The surface that this binder covered lies mostly along two helices of the MPN domain of YicR, a UPF0758 family protein from Salmonella agona. It mixes nonpolar side chains with several arginines and lysines, and takes in parts of the adjoining loops. The binder was a helical minibinder of 87 residues.

Target sequence: ALLSPEMTREFLQSQLTGEEREIFLVIFLDAQHRVLQHSRLFSGTLNHVEVHPREIVREAIKLNASAVILAHNHPSGCAEPSKADKLITERVIKCCQFMDIRVLDHLIIGRGEYVSFAERGWI

Starting binder sequence: DDFIRALRALARLVVELPVEEARRELRRQMREFKRLLASPVDSPAARRLRRRTRDVLVDFLGAAGEGEESEAEAFRRLARRLRRVLQ

Structure prediction before any mutation:
Amino acid sequence: ALLSPEMTREFLQSQLTGEEREIFLVIFLDAQHRVLQHSRLFSGTLNHVEVHPREIVREAIKLNASAVILAHNHPSGCAEPSKADKLITERVIKCCQFMDIRVLDHLIIGRGEYVSFAERGWI
Amino acid sequence: DDFIRALRALARLVVELPVEEARRELRRQMREFKRLLASPVDSPAARRLRRRTRDVLVDFLGAAGEGEESEAEAFRRLARRLRRVLQ
Repeated sequence: ALLSPEMTREFLQSQLTGEEREIFLVIFLDAQHRVLQHSRLFSGTLNHVEVHPREIVREAIKLNASAVILAHNHPSGCAEPSKADKLITERVIKCCQFMDIRVLDHLIIGRGEYVSFAERGWI
Repeated sequence: DDFIRALRALARLVVELPVEEARRELRRQMREFKRLLASPVDSPAARRLRRRTRDVLVDFLGAAGEGEESEAEAFRRLARRLRRVLQ
């Protein structure tokens, strides 16, 4: 199915709002931006999740994904990205560059709020 | 076999080109290589080759995102590992 930015946000909010732990989810997309699958790849604590870019890339290669959308929640309810959130986003982008996989956005889901890296101009 | 030819080409370009050119050429060739990696295969040997190749690429790509070695060192390691997969 094709995703609009609004549909993407609503889906991610439905998946991540209210989670008690940080969950890192990746949506894998084909060249036409149709959803191939989504995966809750990493689960952490109330304020930390260890993200392994290699596992994101491995899944993307297996699926022949052309693009990904990254997402995670902050159980605190505050959607503002941490420095670590920004650094991991940069690492994932670098890992994907040689396989021509685009990171379209990274959304952080809080309570009644969200931040999109793309809306902020960071992607 | 198209996959084996593509794999040999990747291993060669990584050692034969200056680092900046190798990076650009690797990106250019990787679209087709990704397609070949995802294509259905009909033998256990072909599946193992694809899996080993994918593991080598994932390690290379992950290291690029981690910044622990120079790009030149990463390319040399990639070339060595790809040649080993071909053996």

Every structure and every shift in binding described here came from computation, and none was checked by experiment. Each mutant was built on, and compared with, the best design up to that point, called the reference.

The first mutant combined p.Leu61Trp and p.Ala63Leu in the binder's third helix. Leu61 rested against the target's Val57, Phe98 and Met99, while Ala63 only grazed its Arg54. The pair came out far behind in the prediction, with no reliable placement on the target. Tryptophan may have been too bulky for the space around Leu61, though its effect could not be separated from that of the new leucine.

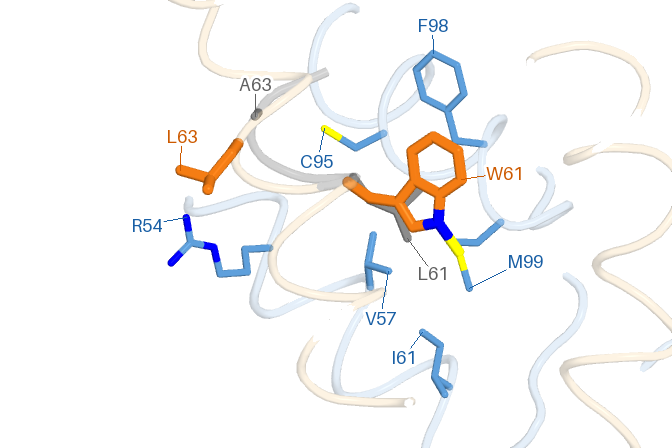
The replacements p.Leu61Trp and p.Ala63Leu, with old side chains in gray, new ones in orange, and the target's Arg54, Val57, Ile61, Cys95, Phe98 and Met99 in blue. Each close-up shows one of several predicted models, with close polar atoms joined by dashes; the text follows the consensus of the predictions, so the two can differ.

Next came p.Met30Phe in the second helix, together with p.Glu71Val in the fourth. Met30 lay against the target's Phe98 and Met99, and Glu71 brushed Phe98. This mutant was far inferior by the score. Its bound arrangement was uncertain, so it is only a guess that a rigid ring fitted poorly where methionine could bend.

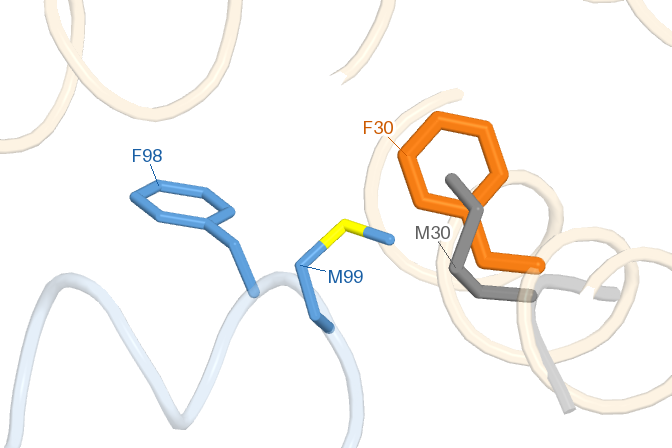
The site of p.Met30Phe, beside the target's Phe98 and Met99.

Another pairing put p.Val58Trp and p.Gly62Ala into the third helix. Val58 leaned on the target's Arg54 and Arg58, and Gly62 lightly touched its Arg54 and Cys95. The result was expected to be a much weaker binder, and no dependable complex emerged. Both replacements added volume where the helix ran close to the target, so either could have caused crowding.

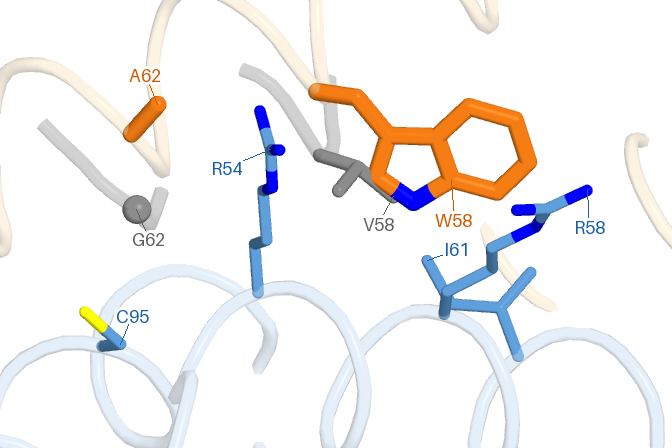
The replacements p.Val58Trp and p.Gly62Ala, with the target's Arg54, Arg58, Ile61 and Cys95.

The single replacement p.Leu61Met revisited the leucine that met the target's Val57, Phe98 and Met99. It came out ahead in the prediction and became the reference. Methionine kept those partners and also reached the target's Ile61 and Cys95. Its unbranched, flexible chain probably settled into this nonpolar patch more easily than the forked end of leucine.

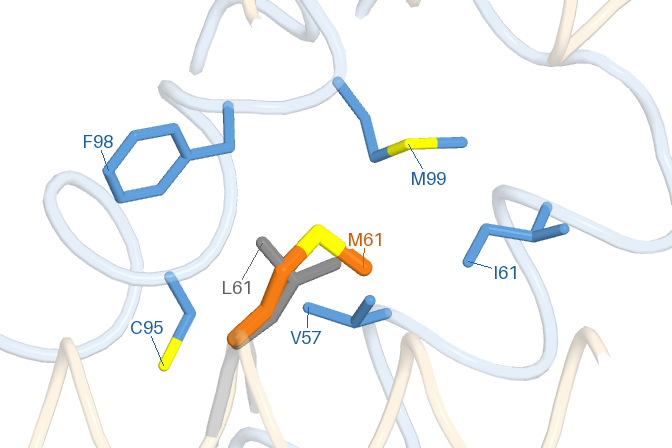
The replacement p.Leu61Met among the target's Val57, Ile61, Cys95, Phe98 and Met99.

In the same helix, p.Asp59Gln removed the charge from a residue that formed a salt bridge with the target's Arg54. The mutant was inferior by the score and was set aside. Glutamine hardly reached the arginine, which paired with the binder's Glu68 instead, and the binder's Arg27 and Met30 lost their packing on the target's Phe98. In this background, giving up the bridge apparently brought too little in return.

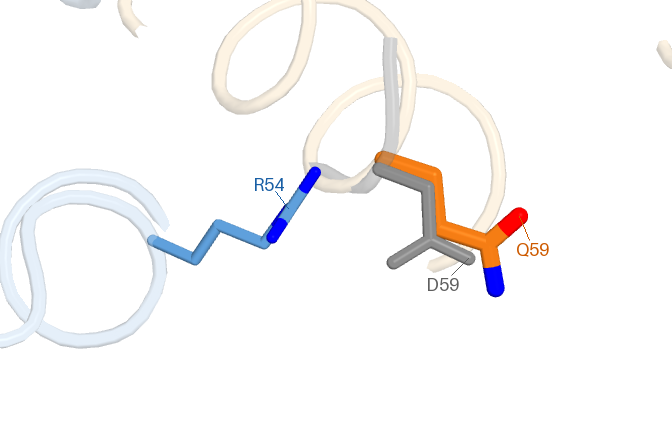
The replacement p.Asp59Gln and the target's Arg54.

The following mutant joined p.Asp2Glu in the first helix to p.Arg54Ile in the third. Asp2 had no lasting contact with the target, whereas the binder's own Arg54 lay against the target's Ile61 and Lys62. This design was expected to be a stronger binder, and both replacements were carried forward. Glu2 stayed clear of the target, and Ile54 kept the contact with Ile61. Nearby, the binder's Glu66 reached the target's Pro53, and the target's Arg54 traded its bridge to Asp59 for one to Glu68. Isoleucine plausibly suited a nonpolar neighbour and removed a positive charge near Lys62, but neither replacement was tested alone.

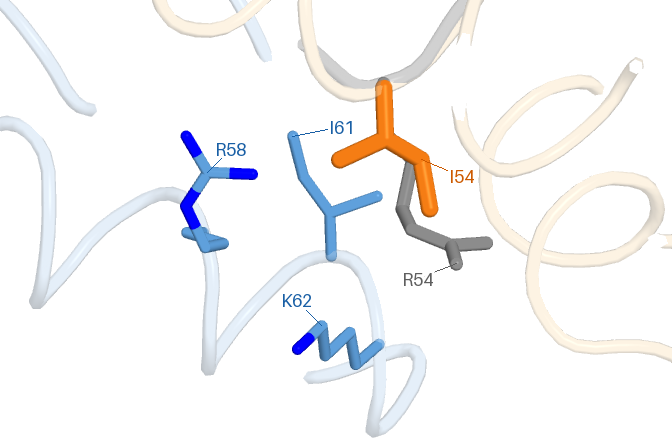
The binder's p.Arg54Ile, with the target's Arg58, Ile61 and Lys62.

By now the binder's Asp59 only skimmed the target's Arg54, and p.Asp59Trp put a large aromatic ring in its place. Superior by the score, this mutant became the reference. The tryptophan itself made no steady contact, but the binder's Leu57 gained packing on the target's Ile61, and its Met61 on the target's Arg54 and Cys95. The aspartate was probably dispensable once Glu68 held the salt bridge, and the benefit may have come indirectly, through a shift in how the helix sat.

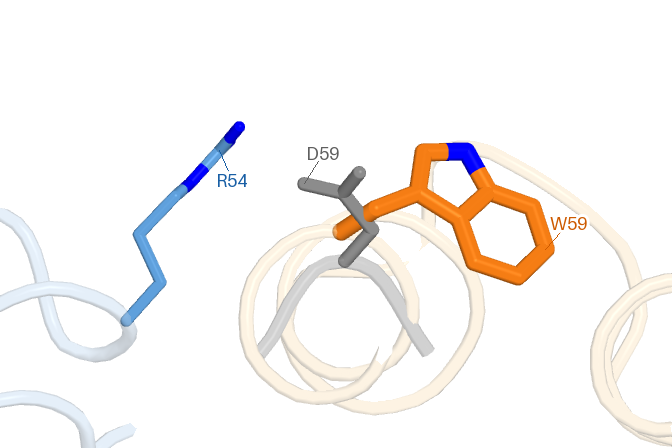
The replacement p.Asp59Trp, shown with the target's Arg54.

One helical turn away, p.Asp55Tyr replaced the binder's salt bridge partner for the target's Arg58. The prediction put this mutant far behind and gave it no trustworthy position on the target. Tyrosine is neutral and much larger than aspartate, so the lost charge pairing, the added bulk or both could have been responsible.

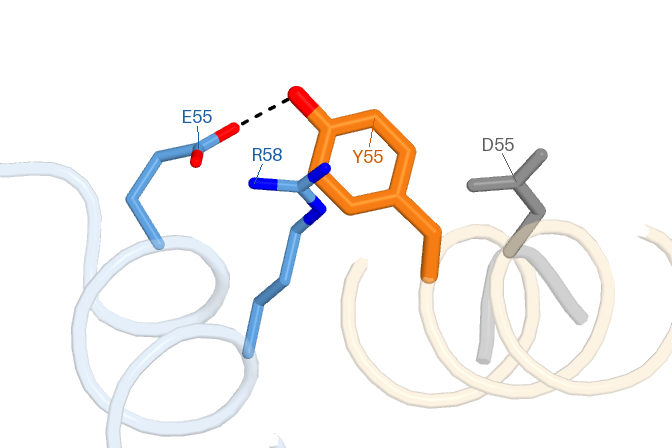
The binder's p.Asp55Tyr, with the target's Glu55 and Arg58.

In the second helix, p.Lys34Trp changed a lysine that hydrogen bonded to the backbone of the target's Met99 and Asp100 and touched its Ile101. The mutant was expected to be a far weaker binder, and its docking was unresolved. A slender lysine can bring its amino group to several backbone oxygens, an arrangement that a stiff indole ring probably could not reproduce.

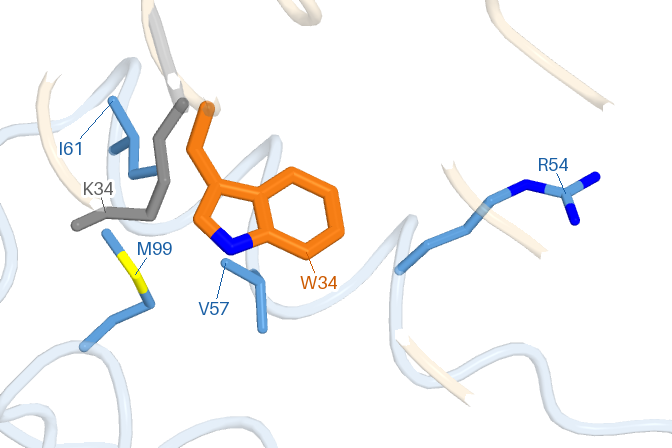
The replacement p.Lys34Trp, with the old binder laid onto the new pose, and the target's Arg54, Val57, Ile61 and Met99.

With p.Glu68Asp, the binder loop residue that bridged to the target's Arg54 kept its charge and became one carbon shorter. The design was far inferior by the score. Asp68 held no steady contact, and the binder's Arg23 and Leu26 came off the target's Phe98, although its Arg27 and Lys34 gained hydrogen bonds. The likely lesson is that a salt bridge needs reach as well as charge.

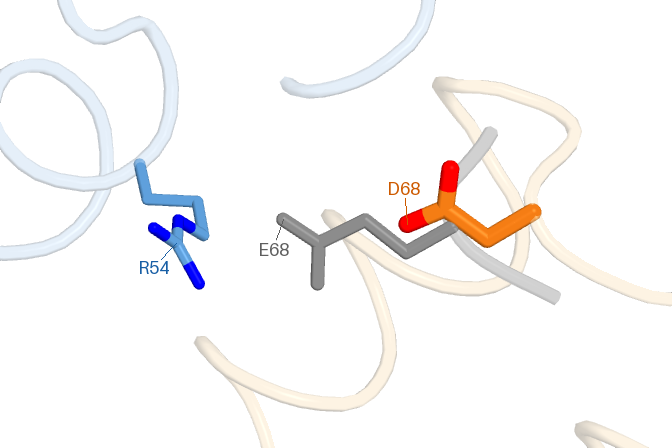
The replacement p.Glu68Asp and the target's Arg54.

The replacement p.Leu13Glu put a charge into the first helix, at a leucine with no regular contact with the target. It came out far behind in the prediction. Glu13 made no such contact either, yet the interface rearranged: some hydrogen bonds appeared, while the binder's Ile54 and Ala64 left the target's Ile61 and Phe98, respectively. Direct contacts did not explain the result, but the leucine may have helped hold the binder's own helices together.

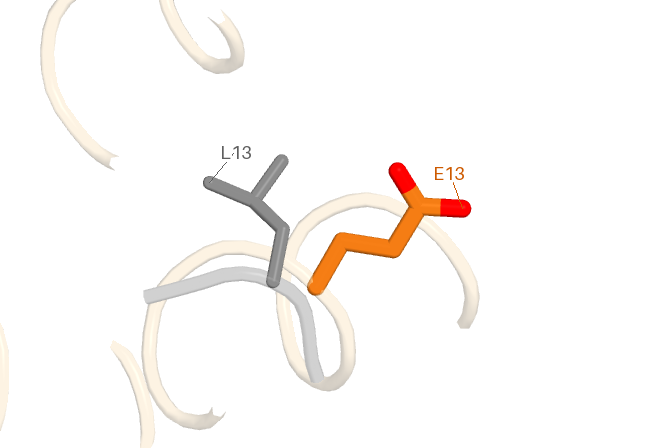
The site of p.Leu13Glu, with no target residue near enough to be drawn.

Back in the third helix, p.Met61Ala shortened a side chain that touched the target's Arg54, Val57, Cys95, Phe98 and Met99. The mutant was expected to be a stronger binder and took over as the reference. Alanine kept only Val57 and Cys95, but the binder's Arg27 gained packing on the target's Phe98, and its Lys34 on the target's Ile61 and Asn64. A smaller residue may have let the neighbouring helix settle closer, outweighing the contacts that were lost.

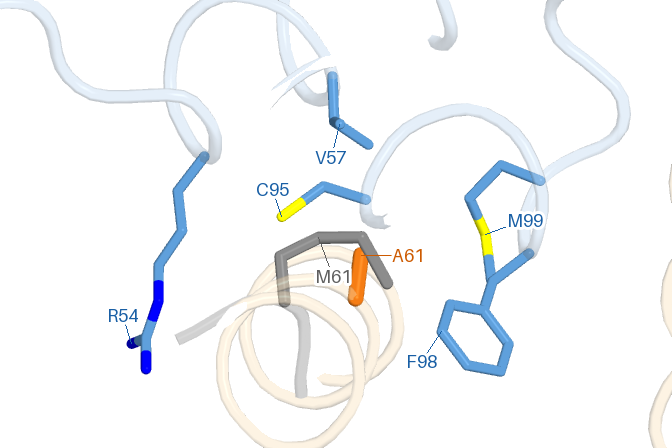
The replacement p.Met61Ala among the target's Arg54, Val57, Cys95, Phe98 and Met99.

That alanine, nestled against the target's Val57 and Cys95, was then exchanged in p.Ala61Phe. By the score this mutant was far inferior, and no convincing bound structure was found. Together with the earlier mutant carrying tryptophan here, it suggested that the site had little room for a rigid aromatic ring, however hydrophobic.

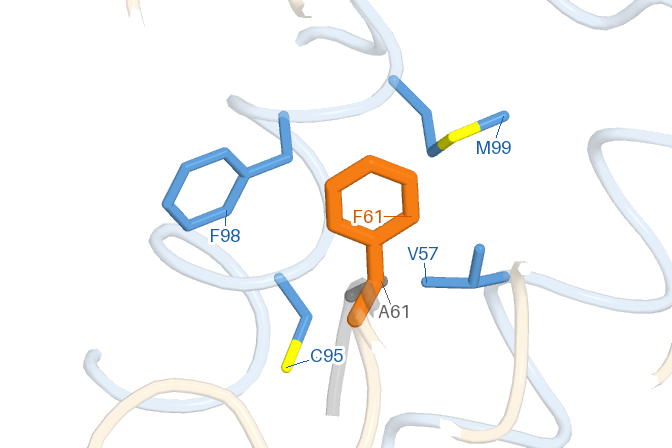
The replacement p.Ala61Phe, with the target's Val57, Cys95, Phe98 and Met99.

The pair p.Gly62Leu and p.Ala64Phe also fell in the third helix, where Gly62 just reached the target's Arg54 and Cys95 and Ala64 sat against its Phe98. This mutant came out far behind in the prediction. Leu62 packed against Arg54 and Phe64 against Phe98, but the second helix's contacts were reshuffled, with the binder's Arg23 leaving Phe98 and its Leu26 leaving the target's Met99. One or both larger side chains may have propped the binder out of its previous seat.

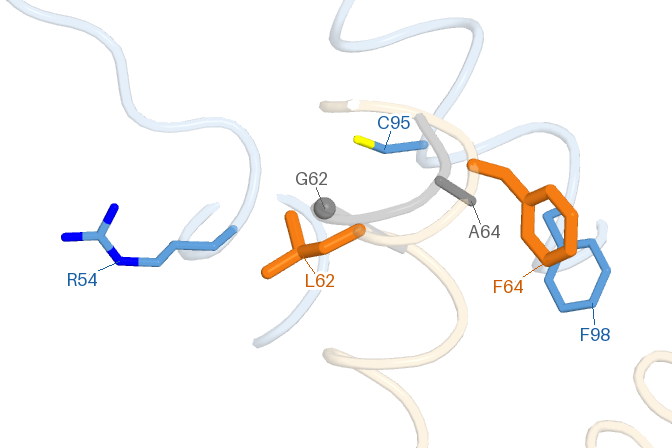
The replacements p.Gly62Leu and p.Ala64Phe, with the target's Arg54, Cys95 and Phe98.

The best design of the series was therefore the reference set by p.Met61Ala. It differed from the start by p.Asp2Glu, p.Arg54Ile, p.Asp59Trp and p.Leu61Ala, had a confidently modelled interface, and was expected to be a much stronger binder than the starting design.

Final binder sequence: DEFIRALRALARLVVELPVEEARRELRRQMREFKRLLASPVDSPAARRLRRRTIDVLVWFAGAAGEGEESEAEAFRRLARRLRRVLQ

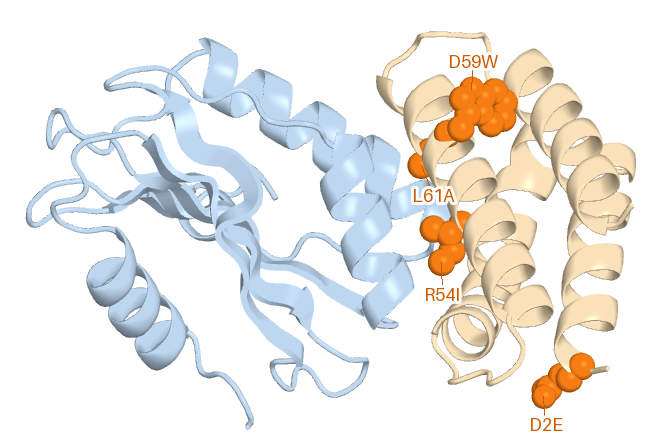
The whole final complex, with the target in pale blue, the binder in pale orange and the side chains that differ from the start as orange spheres.

Against this target, the predictions favored a close nonpolar fit bordered by well placed charges. The target's Phe98 and Met99 were enclosed by the binder's Leu26, Met30, Leu57, Phe60, Ala64 and Phe75, helped by Arg23, Arg27 and Glu71, while the binder's Leu37 and Ile54 covered the target's Ile61. Around that patch, the binder's acidic Asp55, Glu66 and Glu68 met the target's Arg58, Arg91 and Arg54, respectively, and position 68 appeared to need the full length of glutamate. The binder's basic Arg31 and Lys34 paired with the target's Asp100, with the lysine also bonding to the backbone there.

Along the binder's third helix, the predictions favored alanine at position 61 and keeping the compact residues at 58 and 62 to 64, although those were only changed in pairs. Position 59 accepted tryptophan once its salt bridge had passed to Glu68. The changes to avoid, by the same predictions, were adding aromatic bulk at positions pressed against the target, shortening or neutralizing an acid engaged with a target arginine, and placing a charge at the binder's Leu13.